The target was a ricin B lectin domain-containing protein from Pseudoalteromonas luteoviolacea.

Target sequence: MILKYLSKSIFAAALTSCFATSFHASSQEIQIINSFDTNYCLHKAGSDSASNGDNVHVWKCDRNNSNSRWYWRQVRYGLGQIELGNTGYCLSKEGRSSASNGDNIHLWDCNSGSISNSYWVPNYEQIHLYNYGNYCLQKKGTHYPKNGDNIHVWNCQSGHYANKEWIIHWY

Starting minibinder: MAKDYSREDLLVRSLQYTIQSMGFMILELQDEKNLDVDEEFAKLVFKIVDAMAKLKPGQATKEDVKELREILREAQSYYNKIK

Modelled complex:
């Protein structure tokens, strides 16, 4: 019993201590950066105030712009919500709980709506929708990002890599 | 203006989070299934620790990214094996 627990505790401590910062905080600031062109980031459109239904697109990265600062709201290891700043509004698929290619992405109250629309599973450079993990966060448009290119979900196995691969930068 | 990070620096930091998360997911699964830590998982954790110790902040290389991707693949494979 004690030896068994000490063995797992040793590995848990190793996994905790070998990283410069703790990545398991309940809320952690992030930017979500296009992997193909790291000058472009996930960004709320419009004014600096947030509300249900606000559009999400890519824009030139600017950490001083509050519309590009997100927080990872961890639900459990590998699963969480992506909140805009400390606004209480989260990156969300619009529409029904089920997912289809082209379903729009907007902001919605983090504590309302379907879990299937606002919970995300980052894996490698893809950000998968929870419960419908064959659907990933993707930029619309050509594979050359430009300011204002909108966001939808699309099947993770299709779409150009420049539109579906993201780097989450943890602060 | 914020410091410019290379693509490799950004990827390495992102991979570190994912690898740490996978490590804890494996420990949780082992607990749920009342499984002991075996030699394969112990070697995986030591590999993670060694890889993290070699990283130089702000100086990530393509080889660092390749190594961390391989570690993540090994961790995912182990998780799926015991799942």
């Amino acid at each position: 019993m004690i030896l068994k627990y000490l063995s797992k505790s040793i590995f848990a401590a190793a996994l905790t201590s070998c990283f410069a910062t703790s990545f398991h905080a309940s809320s952690q600031e992030i930017q979500i950066i296009n992997s193909f062109d790291t000058n472009y980031c996930l960004h709320k459109a419009g004014s600096d105030s947030a509300s249900n239904g606000d559009n999400v697109h890519v824009w030139k990265c600017d950490r001083n712009n509050s519309n590009s600062r997100w927080y990872w709201r961890q639900v459990r290891y590998g699963l969480g919500q992506i909140e805009l700043g400390n606004t209480g509004y989260c990156l969300s698929k619009e529409g029904r709980s089920s997912a289809s290619n082209g379903d729009n992405i907007h902001l919605w109250d983090c504590n309302s709506g379907s879990i299937s629309n606002s919970y995300w599973v980052p894996n490698y450079e893809q950000i998968h929708l929870y419960n419908y993990g064959n659907y990933c966060l993707q930029k619309k448009g050509t594979h050359y990002p430009k300011n204002g290119d909108n966001i939808h979900v699309w099947n993770c196995q299709s779409g150009h890599y420049a539109n579906k691969e993201w780097i989450i930068h943890w602060y | 203006m914020a410091k410019d990070y290379s693509r490799e620096d950004l990827l390495v930091r992102s991979l570190q989070y994912t690898i740490q998360s996978m490590g804890f997911m494996i420990l949780e699964l082992q607990d749920e299934k009342n499984l002991d830590v075996d030699e394969e998982f112990a070697k995986l954790v030591f590999k993670i620790v060694d890889a993290m110790a070699k990283l130089k902040p702000g100086q990530a290389t393509k080889e660092d990214v390749k190594e961390l991707r391989e570690i993540l693949r090994e961790a995912q494979s182990y998780y799926n094996k015991i799942k």

Nothing here was measured in a lab: both the structures and the effect of each edit were computed by a prediction model.

## Round 1: position 16

The edit was Q to V at position 16, in the binder's first helix, where Q16 packed against target F19 and F23. The calculation strongly disfavored it, and no reliable binding pose emerged. Valine is shorter and branches close to the backbone, so it may have fitted poorly against those two rings.

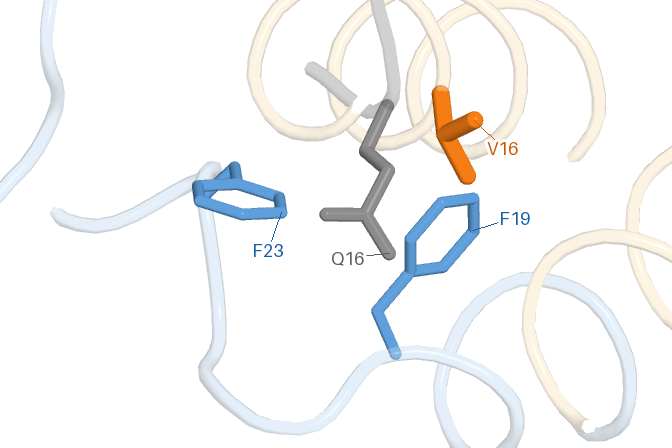
Q to V at binder position 16 by target F19 and F23, laid onto the earlier pose, with the old side chain gray, the new one orange and target residues blue. Throughout, dashed lines are the polar contacts of just the one model drawn; the text goes by what most predictions agree on, which may be fewer bonds.

## Round 2: positions 42 and 52

Helix 2 received A to M at position 42 and M to L at position 52. A42 had rested on target F11, and M52 on target C18 and F19. The pair scored far below the incumbent, still the starting design, and could not be placed with confidence. Methionine may have crowded a spot suited to alanine, but neither edit was tested alone.

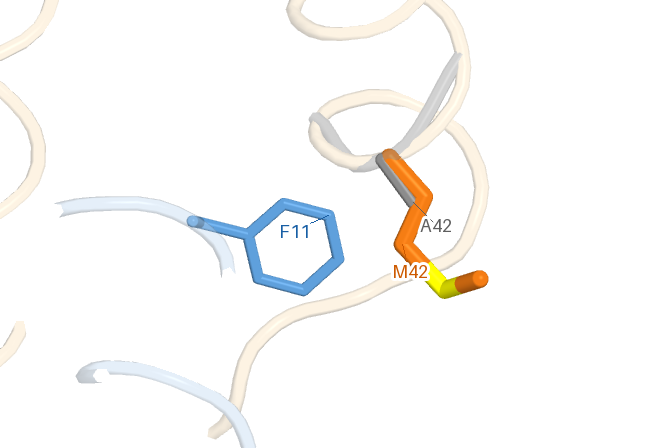
A to M at position 42 near target F11, laid onto the earlier pose.

## Round 3: position 73

Next came R to M at position 73 in helix 3, where R73 hydrogen-bonded through its backbone to target Y124. This was predicted to destabilize the complex severely, leaving no dependable pose. Methionine has the same backbone, so that contact does not explain the result.

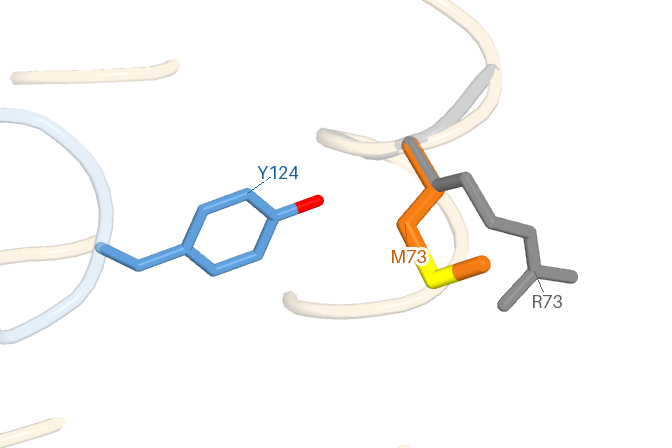
R to M at position 73 near target Y124, laid onto the earlier pose.

## Round 4: positions 16 and 27

This round combined Q to R at position 16 with L to I at position 27, both in helix 1. Q16 lay against target F19 and F23, and L27 against target F11 and A12. Together they were predicted to be very harmful, and the binder's placement became uncertain. An added charge beside aromatic rings or a differently branched side chain could each have disturbed the packing.

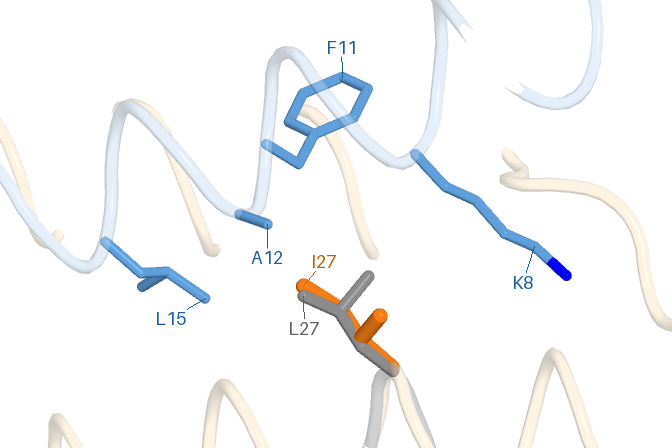
L to I at position 27 by target K8, F11, A12 and L15, laid onto the earlier pose.

## Round 5: positions 13, 73 and 76

The edits were R to F at position 13, R to V at position 73 and Q to V at position 76. In helix 1, R13 packed on target W170 and hydrogen-bonded to its backbone. R73 had its backbone bond to target Y124, and Q76 hydrogen-bonded to target N123 and Y124.

The variant scored below the incumbent. F13 packed on target H169, V73 leaned on target Y124, and V76 made no lasting contact. Trading hydrogen bonds for hydrophobic packing probably cost more than it returned, even with a new salt bridge from binder R7 to target E125.

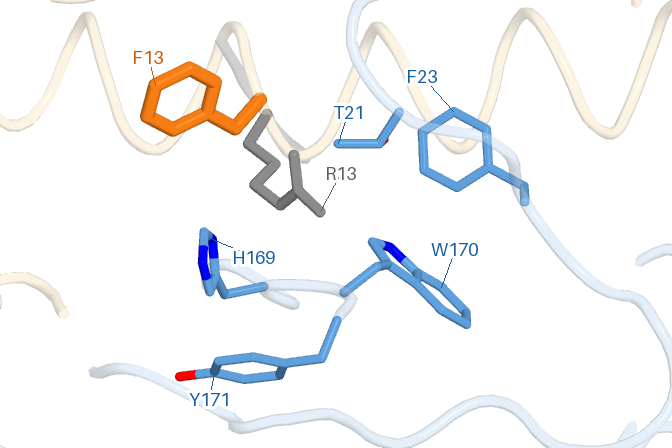
R to F at position 13 with target T21, F23, H169, W170 and Y171.

## Round 6: positions 7 and 72

Here R to A at position 7 accompanied L to I at position 72. R7, early in helix 1, hydrogen-bonded to target S35, including its backbone, while L72 in helix 3 packed on target Y124. The calculation disfavored the pair heavily and gave no trustworthy pose. Alanine cannot reproduce arginine's side-chain bonds, a plausible cause, though I72 may have contributed.

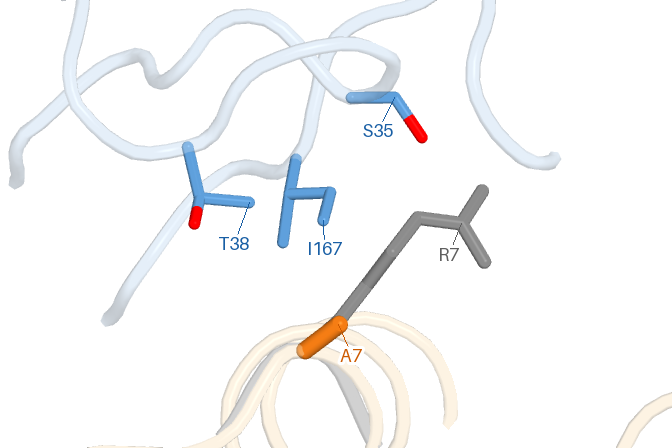
R to A at position 7 by target S35, T38 and I167, laid onto the earlier pose.

## Round 7: positions 28 and 69

E to P at position 28 was paired with R to Q at position 69. E28 in helix 1 packed on target Y77, and R69 in helix 3 formed a salt bridge with target E125. The combination was predicted to be harmful.

P28 lost steady contact, Q69 only grazed target Y124 and E125, and several helix 1 contacts shifted. Proline disrupts helices and glutamine cannot form a salt bridge, so either could have been responsible.

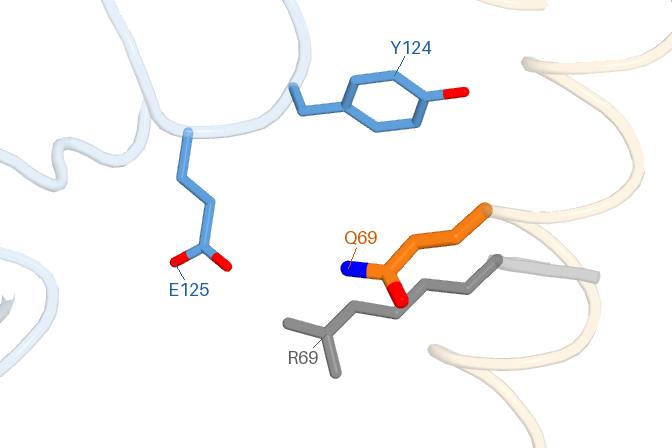
R to Q at position 69 with target Y124 and E125.

## Round 8: positions 7, 13 and 35

This variant carried R to S at position 7, R to T at position 13 and L to Y at position 35. The arginines had hydrogen-bonded to target S35 and W170 respectively, and the backbone of loop residue L35 to target K8. It scored far below the incumbent, without a convincing pose. Serine and threonine were probably too short to replace the arginines' bonds, although Y35 could not be excluded as a cause.

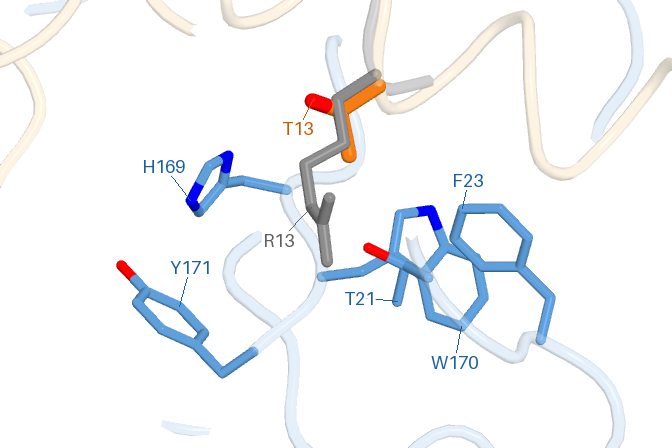
R to T at position 13 with target T21, F23, H169, W170 and Y171.

## Round 9: position 76

The single edit was Q to R at position 76, where Q76 hydrogen-bonded to target N123 and Y124 and packed on the latter. It was predicted to be harmless but brought no gain, and was not kept. R76 retained the bond to N123 and the packing on Y124, which apparently sufficed.

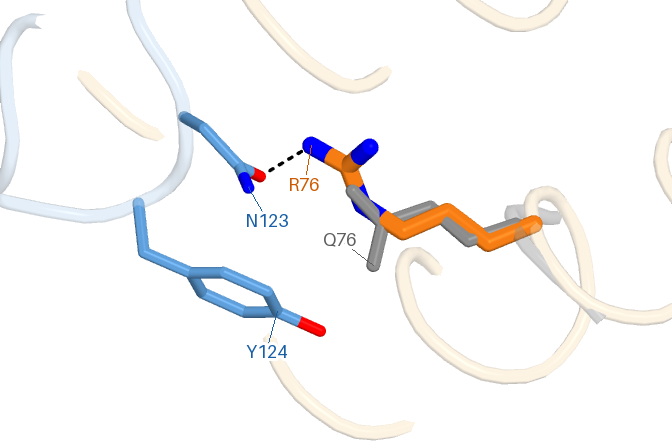
Q to R at position 76 with target N123 and Y124.

## Round 10: position 42

A to E at position 42 replaced the small residue resting on target F11. The calculation disfavored it. E42 still packed on F11, but binder V45 lost contact with target L15. A larger, charged group likely suited this hydrophobic surface poorly. Taken with round 2, this suggested that position 42 preferred a small side chain.

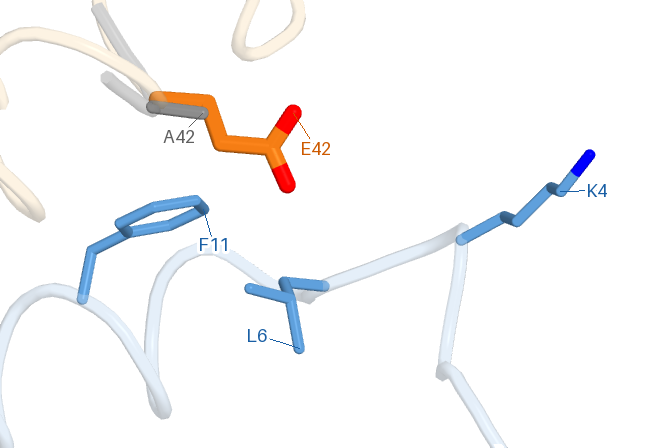
A to E at position 42 with target K4, L6 and F11.

## Round 11: position 73

R to I at position 73 revisited the residue whose backbone bonded to target Y124. A large destabilization was predicted, with no credible pose. All three hydrophobic replacements here had now appeared in poorer designs, so arginine's charge or helix preference may have mattered in a way the contacts did not show.

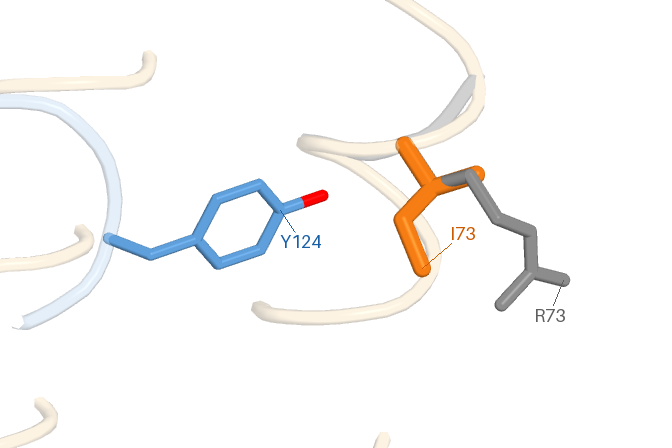
R to I at position 73 near target Y124, laid onto the earlier pose.

## Round 12: position 21

The edit was S to A at position 21 in helix 1, where S21 only brushed target Y77 and G78. It scored about level with the incumbent, which stayed in place. A21 packed on Y77 while binder V45 lost target L15, perhaps an even trade.

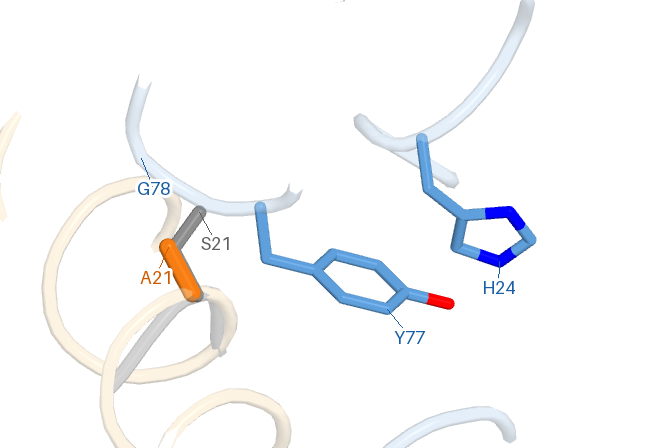
S to A at position 21 with target H24, Y77 and G78.

## Round 13: positions 10, 24 and 35

The edits were L to F at position 10, F to Y at position 24 and L to V at position 35. In helix 1, L10 nestled among target I33, T38, I167 and H169, and F24 among target A12, L15, T16, H24 and Y77. L35 had its backbone bond to target K8.

The set was strongly disfavored by the calculation, and no pose could be trusted. Enlarging two closely surrounded side chains may have overfilled their sites, but no single edit could be blamed.

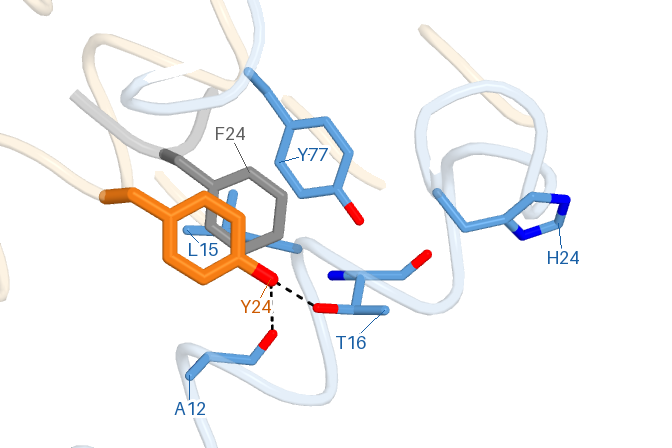
F to Y at position 24 with target A12, L15, T16, H24 and Y77.

## Round 14: position 22

M to R at position 22 changed a helix 1 residue that had no steady contact with the target. The variant scored far above the incumbent and replaced it.

R22 hydrogen-bonded to the backbone of target P122. Binder S21 gained a bond to the backbone of target G78, and the backbone of binder R69 gained one to target Y124, while binder Q76 lost its bond to target N123. Arginine's long reach and hydrogen-bond donors probably turned an idle position into an anchor that helped seat both helices.

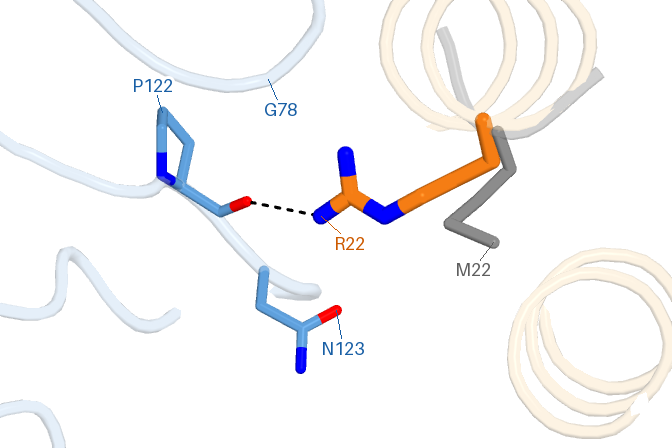
M to R at position 22 with target G78, P122 and N123.

## Round 15: position 76

On the R22 design came Q to N at position 76, where Q76 now made only glancing contact with target N123 and Y124. The predicted effect was neutral, and the edit was not carried forward. N76 and binder R22 both bonded to N123, but binder R69 lost its backbone bond to Y124. As in round 9, the position seemed tolerant of polar substitutes.

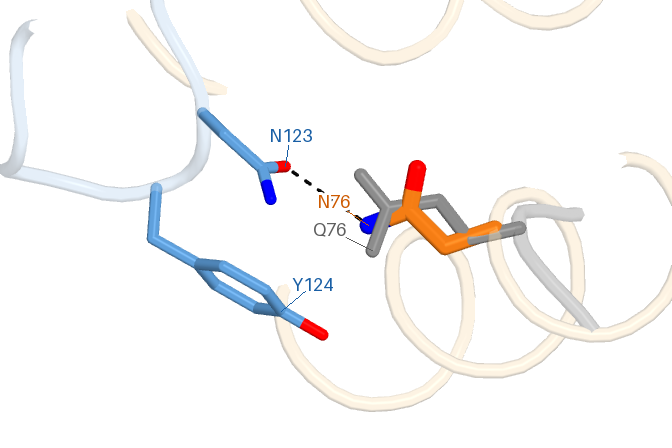
Q to N at position 76 with target N123 and Y124.

## Round 16: positions 24 and 72

F to Y at position 24 was combined with L to M at position 72. F24 packed on target A12, L15, T16 and Y77, and L72 on target Y124. The pair was predicted to destabilize the complex.

Y24 kept its packing and added hydrogen bonds to target A12 and T16. M72 still touched Y124, but binder R69 lost both its packing and its backbone bond there. The new bonds may not have repaid the cost of burying a hydroxyl, or M72 may have unsettled helix 3.

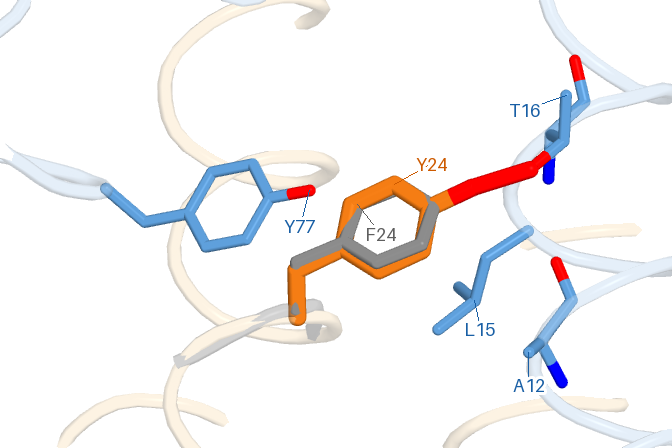
F to Y at position 24 with target A12, L15, T16 and Y77.

## Round 17: positions 17 and 18

Helix 1 received Y to H at position 17 and T to I at position 18. Y17 packed on target F23 and W170 and hydrogen-bonded to target W72 and Q74, whereas T18 had no consistent partner. The calculation favored the pair, and both joined R22 in the incumbent.

H17 kept only the packing on W170, while I18 reached target Y124. New hydrophobic contact with that ring may have outweighed the lost bonds, though the two edits were not separated.

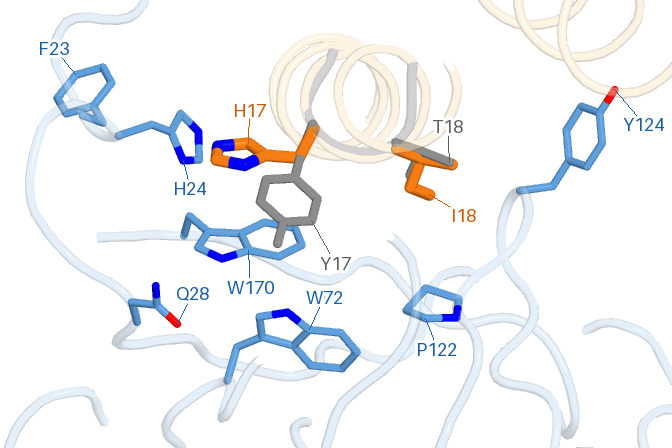
Y to H at position 17 and T to I at position 18 with target F23, H24, Q28, W72, P122, Y124 and W170.

## Round 18: positions 2, 12 and 52

The edits were A to I at position 2, V to A at position 12 and M to F at position 52. Neither A2 in the N-terminal loop nor V12 in helix 1 held a steady contact, while M52 packed on target C18 and F19. The set was predicted to be helpful and became the incumbent.

I2 packed on target Q31, I33, C61 and H169, F52 kept methionine's partners, and binder A12 stayed out of contact. Binder L15 also gained target Y124. The extra surface covered by I2 was a plausible reason, but the credit belonged to the three edits together.

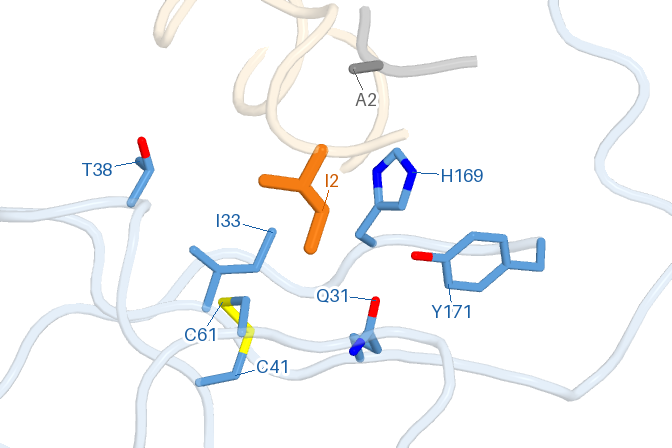
A to I at position 2 with target Q31, I33, T38, C41, C61, H169 and Y171, the old binder laid onto the new pose.

## What the predictions favored

The best design was the one from round 18, carrying I2, A12, H17, I18, R22 and F52. It scored far above the start and had a confidently modelled interface.

Final sequence: MIKDYSREDLLARSLQHIIQSRGFMILELQDEKNLDVDEEFAKLVFKIVDAFAKLKPGQATKEDVKELREILREAQSYYNKIK

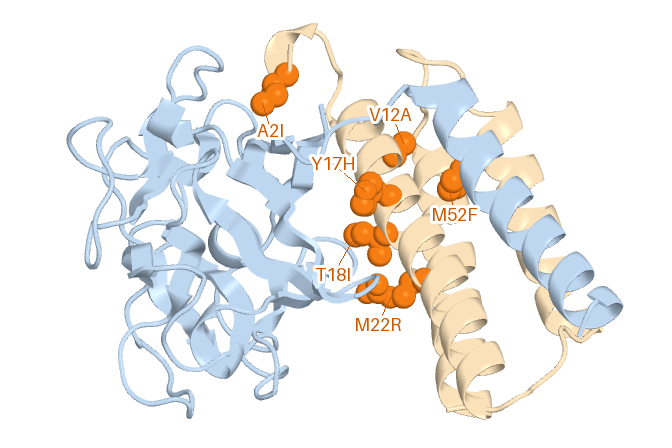
The final complex, with the target pale blue, the binder pale orange and side chains that differ from the start as orange spheres.

The predictions favored hydrophobic cover along the target's helical stretch from F11 to F19, supplied by binder F24, L27, a small A42, V45, I48, V49 and F52. Binder I2 and L10 covered a second patch around target I33 and H169, while binder L15, I18 and L72 gathered around target Y124.

Long polar side chains anchored these patches. Binder R22, bonded to the backbone of target P122, was the only gain traced to a single edit. Binder R7 reached target S35, R13 reached target W170, and R69 and D31 paired with target E125 and K8. The gains all included an edit at a previously idle position, while position 76 accepted other polar residues without benefit.

The clearest things to avoid were valine at position 16, glutamate at 42 and methionine or isoleucine at 73. Removing R7, R13 or R69, or putting proline at 28 or tyrosine at 24, also appeared only in poorer designs, though always alongside other edits.